Scientist: The target is a YpoC-like domain-containing protein from Sporosarcina, possibly just one domain of it, and the binder is a nanobody.

Target: MDNSKPTVTKDQIMPYFDKWESLKPEIQQLYDLKQPNASEWMIIAIANYEELLQACAPVGGSDRRTKMEPLNGEERLQFIKDKLISPFALIQLSLLYTELRKKVSRFITN

Starting nanobody: QVQLVESGGGLVQVGGSLRLSCVVSGSVSSLPQLGWYRQAPGKRREMVADIWNNGNSFYAGSVKGRFTISRDNAKKTSYLQMNNVKPEDTGVYYCRLIPSGQYWGQGTQVTVSS

Modelled complex:
Amino acid sequence: MDNSKPTVTKDQIMPYFDKWESLKPEIQQLYDLKQPNASEWMIIAIANYEELLQACAPVGGSDRRTKMEPLNGEERLQFIKDKLISPFALIQLSLLYTELRKKVSRFITN
Amino acid sequence: QVQLVESGGGLVQVGGSLRLSCVVSGSVSSLPQLGWYRQAPGKRREMVADIWNNGNSFYAGSVKGRFTISRDNAKKTSYLQMNNVKPEDTGVYYCRLIPSGQYWGQGTQVTVSS
């Protein structure tokens, strides 16, 4: 019986990471080809990131999203949203996903 | 203004099948992602499946291999075929459209009975 460790189930969060891993190369290709619809796909990836953050929220209590959220996550996410034309946005979003995966890995149960 | 209407819910026996539909109406020029979510009593809403306009689909681990999502872009409709249903599949099923923000349909109840 382990009451000190918050819980996050793999079935709830891994589909979001799987979706990101599939989105990333598609978006990279659109930026490489200078296709303007890269922004629509980035919007999907950002929404997926935000849903993933919400799925992680119960871990560690009512205000534990800050423990899971990457450093300066809201500010960095807003920068990404403001720069969707630039392929730099994909790089920055990838960093947010990578950092979130690392933080969440400490709380996974299953 | 966008509306999403789910249908096809109901009572289904364990191991049975059910097909849900979601029709999107209103002033939407494209549907890059159509998705299905579900909420069981006392639990948070969870992703079930989604499908993109490029044909890619993604599934929650708990439904992979049993559920199939599809879309008909001409009809602005998403379908969720639920096969080999289990008691844990019971809940209210919602569809969602991105990028229409956080708009959700009214939901359709699926109840799996033994």
């Amino acid at each position: 019986m382990d009451n000190s460790k918050p819980t996050v189930t793999k079935d709830q969060i891994m589909p979001y990471f799987d979706k990101w891993e599939s989105l990333k190369p598609e978006i990279q290709q659109l930026y490489d080809l200078k296709q303007p619809n890269a922004s629509e796909w980035m919007i999907i990836a950002i929404a997926n990131y935000e849903e993933l953050l919400q799925a992680c929220a119960p871990v560690g209590g009512s205000d534990r999203r800050t423990k899971m959220e990457p450093l300066n996550g809201e500010e960095r996410l807003q920068f990404i949203k403001d720069k969707l034309i630039s392929p730099f946005a994909l790089i920055q979003l990838s960093l947010l996903y990578t950092e979130l995966r690392k933080k969440v890995s400490r709380f996974i149960t299953n | 203004q966008v509306q999403l209407v789910e249908s096809g819910g109901g009572l289904v026996q364990v191991g049975g099948s059910l097909r849900l539909s979601c029709v999107v109406s209103g002033s939407v020029s494209s549907l890059p992602q159509l998705g299905w979510y579900r909420q069981a009593p006392g639990k948070r809403r969870e992703m079930v499946a989604d499908i993109w306009n490029n044909g890619n689909s993604f599934y929650a681990g708990s439904v992979k291999g049993r559920f199939t999502i599809s879309r008909d872009n001409a009809k602005k409709t998403s379908y969720l075929q639920m096969n080999n249903v289990k008691p844990e599949d019971t809940g209210v099923y919602y569809c969602r459209l991105i990028p229409s923000g956080q708009y959700w349909g009214q939901g359709t109840q699926v109840t799996v009975s033994s």

Where is the site?

Colleague: On a mostly helical surface, where the target's nonpolar L23, W41 and I44 lie among charged K19, E26, E40 and E51. Numbering is sequential along each chain, not an antibody scheme. All structures and binding effects here are computed, not measured.

Scientist: Each mutation goes into the incumbent, the best nanobody so far. Imagine one differing only by N53F. How would its affinity compare?

Colleague: Lower, by prediction. N53 in CDR2 only grazes the target's W41. The phenylalanine variant has no reliable pose, so the cause is unclear.

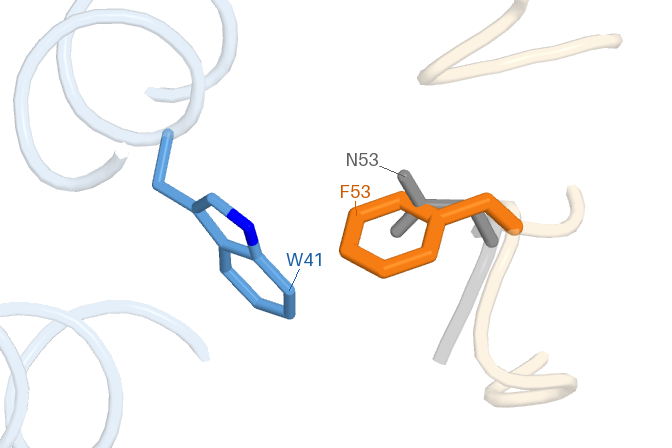
N53F overlaid on the earlier pose near W41, with the old side chain gray, the new orange and target residues blue. Here and below, any dashes link polar atoms that lie close in one sampled model; the description keeps to bonds found in a majority of the models.

Scientist: Is the effect of N54Y positive, negative or null?

Colleague: Negative in the model. N54 in CDR2 brushes the target's E26. With tyrosine the placement becomes uncertain; perhaps the ring is hard to accommodate.

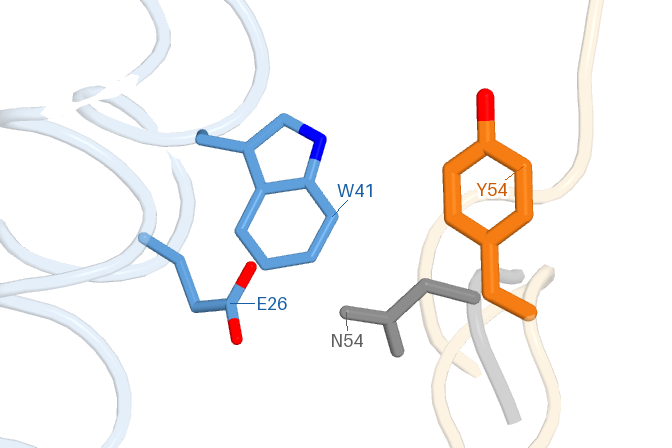
N54Y overlaid on the earlier pose near target E26 and W41.

Scientist: Tighter or looser after F58Y?

Colleague: Much looser, as predicted. F58 in CDR2 rests against the target's K19 and S22. The variant cannot be placed confidently, possibly because a hydroxyl is costly to bury there.

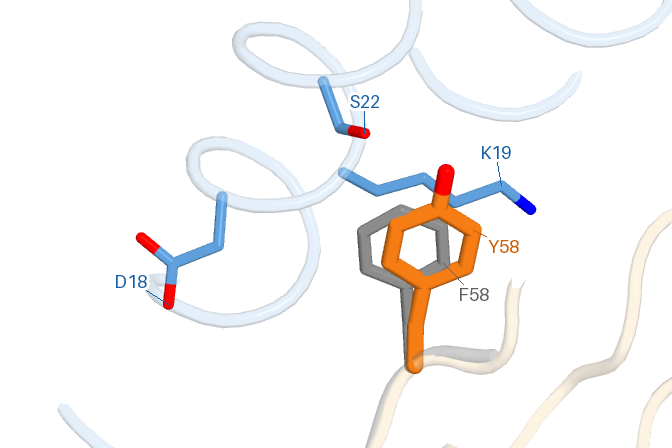
F58Y overlaid on the earlier pose near target D18, K19 and S22.

Scientist: How does R96Y affect recognition?

Colleague: Predicted recognition suffers. R96 in CDR3 forms a salt bridge with the target's E51. Tyrosine lacks the charge for that, and no dependable pose emerges.

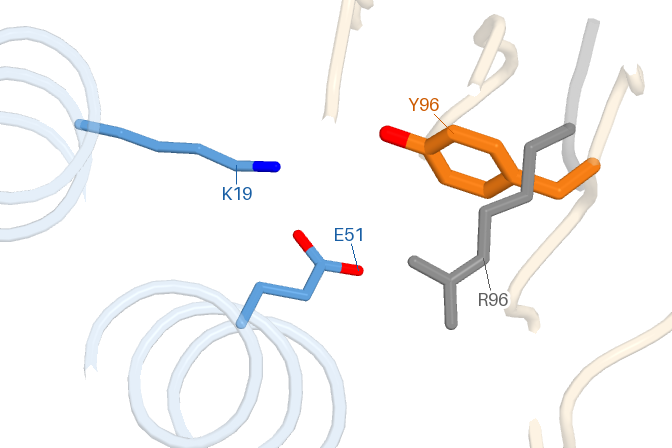
R96Y with target K19 and E51.

Scientist: How would affinity compare with W52G?

Colleague: Far lower, computationally. W52 in CDR2 lies across the target's K19, S22, L23 and W41. Glycine removes that whole packing surface, which probably explains why the pose becomes uncertain.

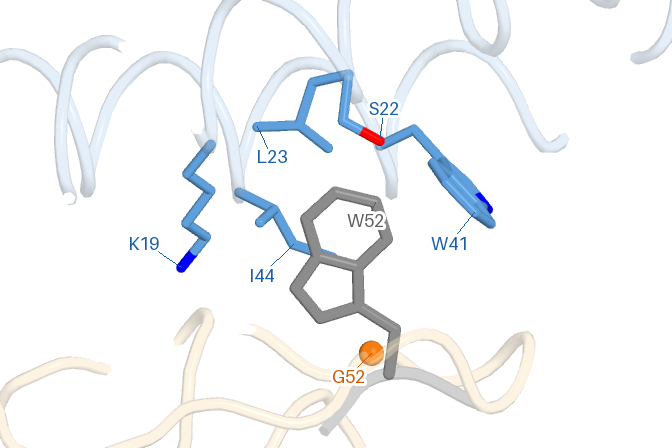
W52G overlaid on the earlier pose near target K19, S22, L23, W41 and I44.

Scientist: Is Q33W positive or negative?

Colleague: Negative, the model says. Q33 in CDR1 hydrogen-bonds to the target's K19 and leans on I44. Tryptophan lacks the amide oxygen and may crowd the site, though its placement is unresolved.

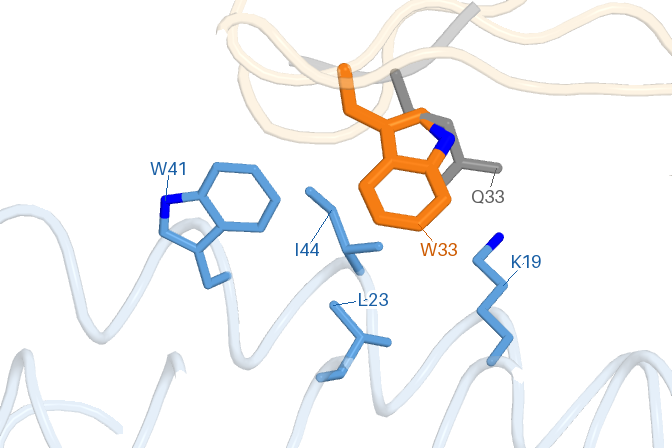
Q33W with target K19, L23, W41 and I44.

Scientist: Does N54Q tighten or loosen binding?

Colleague: It is expected to loosen it. Glutamine keeps the amide that skims the target's E26, yet yields no trustworthy pose. Even one extra carbon may suit this loop poorly.

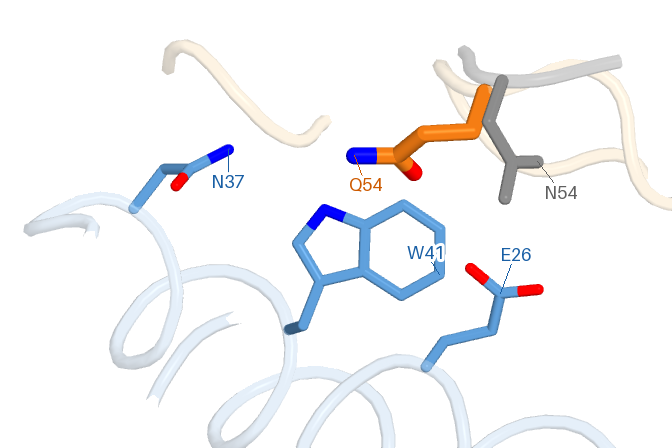
N54Q overlaid on the earlier pose near target E26, N37 and W41.

Scientist: What does D50S do to recognition?

Colleague: Modelled recognition suffers badly. D50 in CDR2 packs against the target's K19 and pairs with its charge. Neutral serine cannot make that salt bridge, a likely reason the docking becomes unreliable.

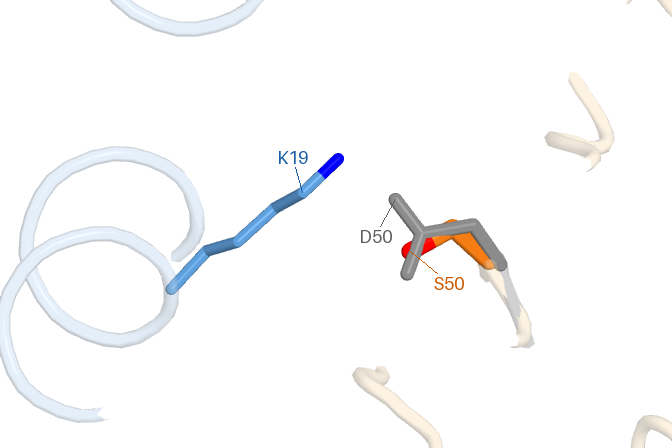
D50S overlaid on the earlier pose near target K19.

Scientist: Imagine N53Q+P99S. How does affinity compare?

Colleague: Predicted affinity is far higher, making this the incumbent. In CDR3, P99 only grazed the target's I43, whereas S99 hydrogen-bonds to E40. Q53 has no steady contact, and the binder's R96 moves near the like-charged target K19. The new bond may help, but neither mutation can be credited alone.

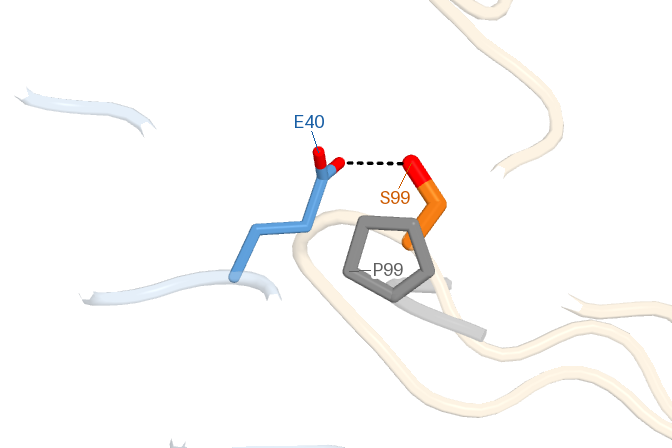
P99S near target E40, with the old binder overlaid on the new pose.

Scientist: Positive, negative or null for Y59V?

Colleague: Positive in the model, so it is carried forward. Y59 in CDR2 skimmed the target's P15, and valine makes no lasting contact, so the effect looks indirect. Framework M47 now packs against the target's Y16 and K19, and N54 against W41. The binder's R96 moves away from K19, possibly easing repulsion, while its P32 loses contact with W41 and I44.

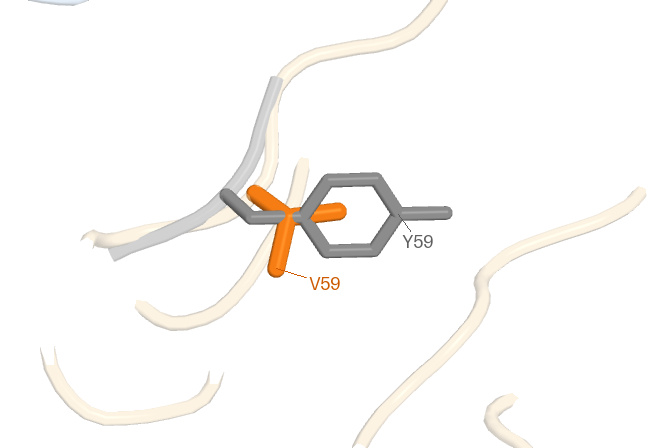
Y59V, with the old binder overlaid on the new pose and no target residue close enough to draw.

Scientist: Tighter or looser with N54H+Q102K?

Colleague: Much looser, by prediction. K102 in CDR3 forms a salt bridge with the target's E50, which glutamine hardly reached, and M47 gains contact with target P15. But H54 only brushes W41, where asparagine packed. That loss may outweigh the gains, though the mutations aren't separated.

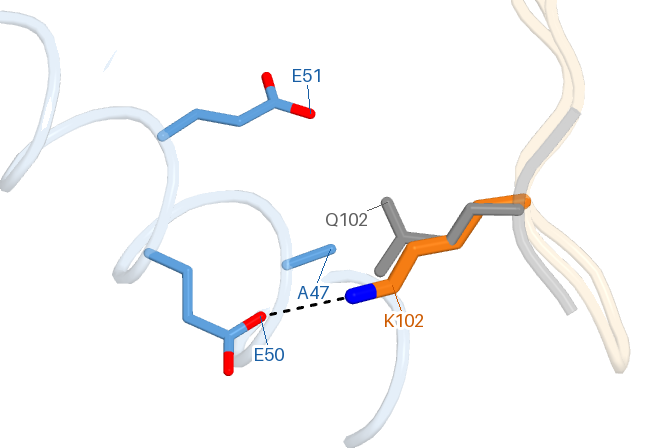
Q102K with target A47, E50 and E51.

Scientist: How does recognition respond to N54V+N56S?

Colleague: It falls sharply in the model. V54 still packs against the target's W41, but in CDR2 the shorter S56 loses asparagine's hydrogen bond to target E26. Either change could be responsible. Added packing by the binder's M47 and W52 apparently doesn't compensate.

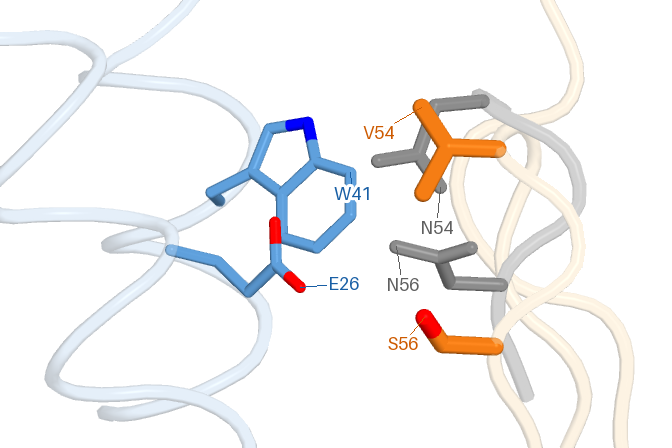
N54V+N56S with target E26 and W41.

Scientist: What affinity would you expect from P32H+S99D?

Colleague: Lower, as modelled. H32 in CDR1 extends proline's contact with the target's E40 to W41 and I44, and framework R44 reaches target V59. However, the binder's S30 loses its hydrogen bond to E40. S99 by now only grazes target I43, as does D99, whose charge may be unwelcome on this acidic stretch.

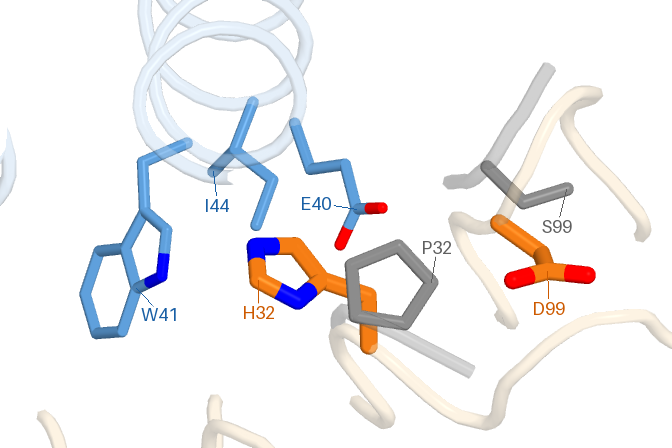
P32H+S99D with target E40, W41 and I44.

Scientist: Which way does R96S go?

Colleague: Strongly negative in the prediction. The salt bridge to the target's E51 disappears, and serine finds no stable partner. Together with R96Y, this suggests the position needs a long, positive side chain.

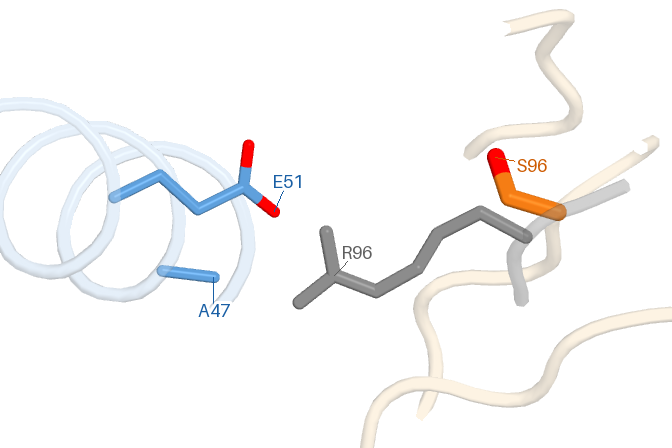
R96S with target A47 and E51.

Scientist: Tighter or looser after W52F+F58L?

Colleague: Computed binding is much looser. F52 keeps the target's L23 and W41, trading S22 for K19 and I44. L58 keeps K19 and gains S22, but gives up P15 and D18. The binder's N56 also loses its bond to E26. The smaller pair probably fills this surface less well.

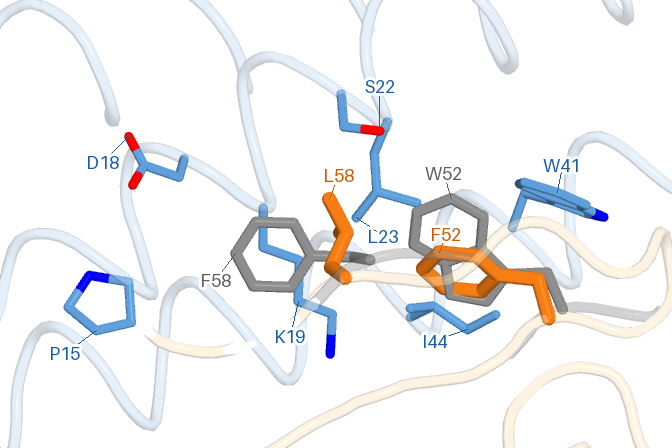
W52F+F58L with target P15, D18, K19, S22, L23, W41 and I44.

Scientist: What happens to recognition with N56Y+Q102E?

Colleague: It is predicted to suffer greatly. Y56 packs against and hydrogen-bonds to the target's S22, abandoning E26. E102 puts negative charge near target E51, and the binder's R44 loses its bond to the Q54 backbone. Any of these could contribute.

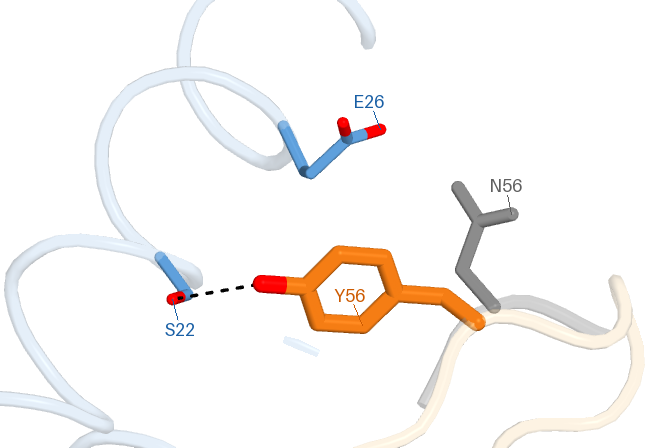
N56Y with target S22 and E26.

Scientist: Imagine N56K alone. How does affinity compare?

Colleague: Higher in the model, and it becomes the incumbent. Asparagine's hydrogen bond to the target's E26 gives way to a salt bridge plus packing, and the binder's W52 regains contact with K19. Lysine's reach and charge seem well matched to that glutamate.

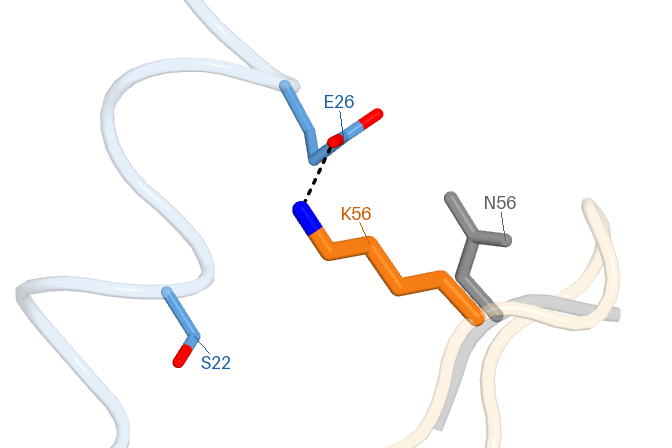
N56K with target S22 and E26.

Scientist: Which design is best overall?

Colleague: The one carrying N53Q+N56K+Y59V+P99S, with a confidently modelled interface and far better predicted binding than the start.

Final nanobody: QVQLVESGGGLVQVGGSLRLSCVVSGSVSSLPQLGWYRQAPGKRREMVADIWQNGKSFVAGSVKGRFTISRDNAKKTSYLQMNNVKPEDTGVYYCRLISSGQYWGQGTQVTVSS

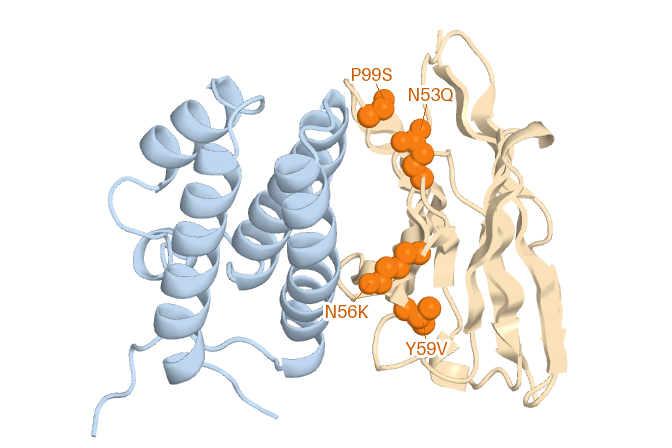
The final complex, with the target pale blue, the binder pale orange and side chains that differ from the start as orange spheres.

Scientist: So what does this target want from a binder?

Colleague: The predictions favor complementary charges around an aromatic core. The binder's D50 meets the target's K19, K56 meets E26, and R96 meets E51. Its large W52 covers L23 and W41, while F58 lies over P15, D18 and K19. Compact, polar N54 fits between E26 and W41, and Q33 and I98 rest on I44. Binder residues S30, Y37 and R44 add hydrogen bonds, and M47 adds packing. Valine is preferred to tyrosine at 59, apparently indirectly.

The predictions argue against neutralizing D50 or R96, shrinking W52, adding a hydroxyl to F58, enlarging N54, or placing bulky rings at 33 or 53. Acidic residues at 99 or 102 also look risky, although that evidence comes only from paired mutations.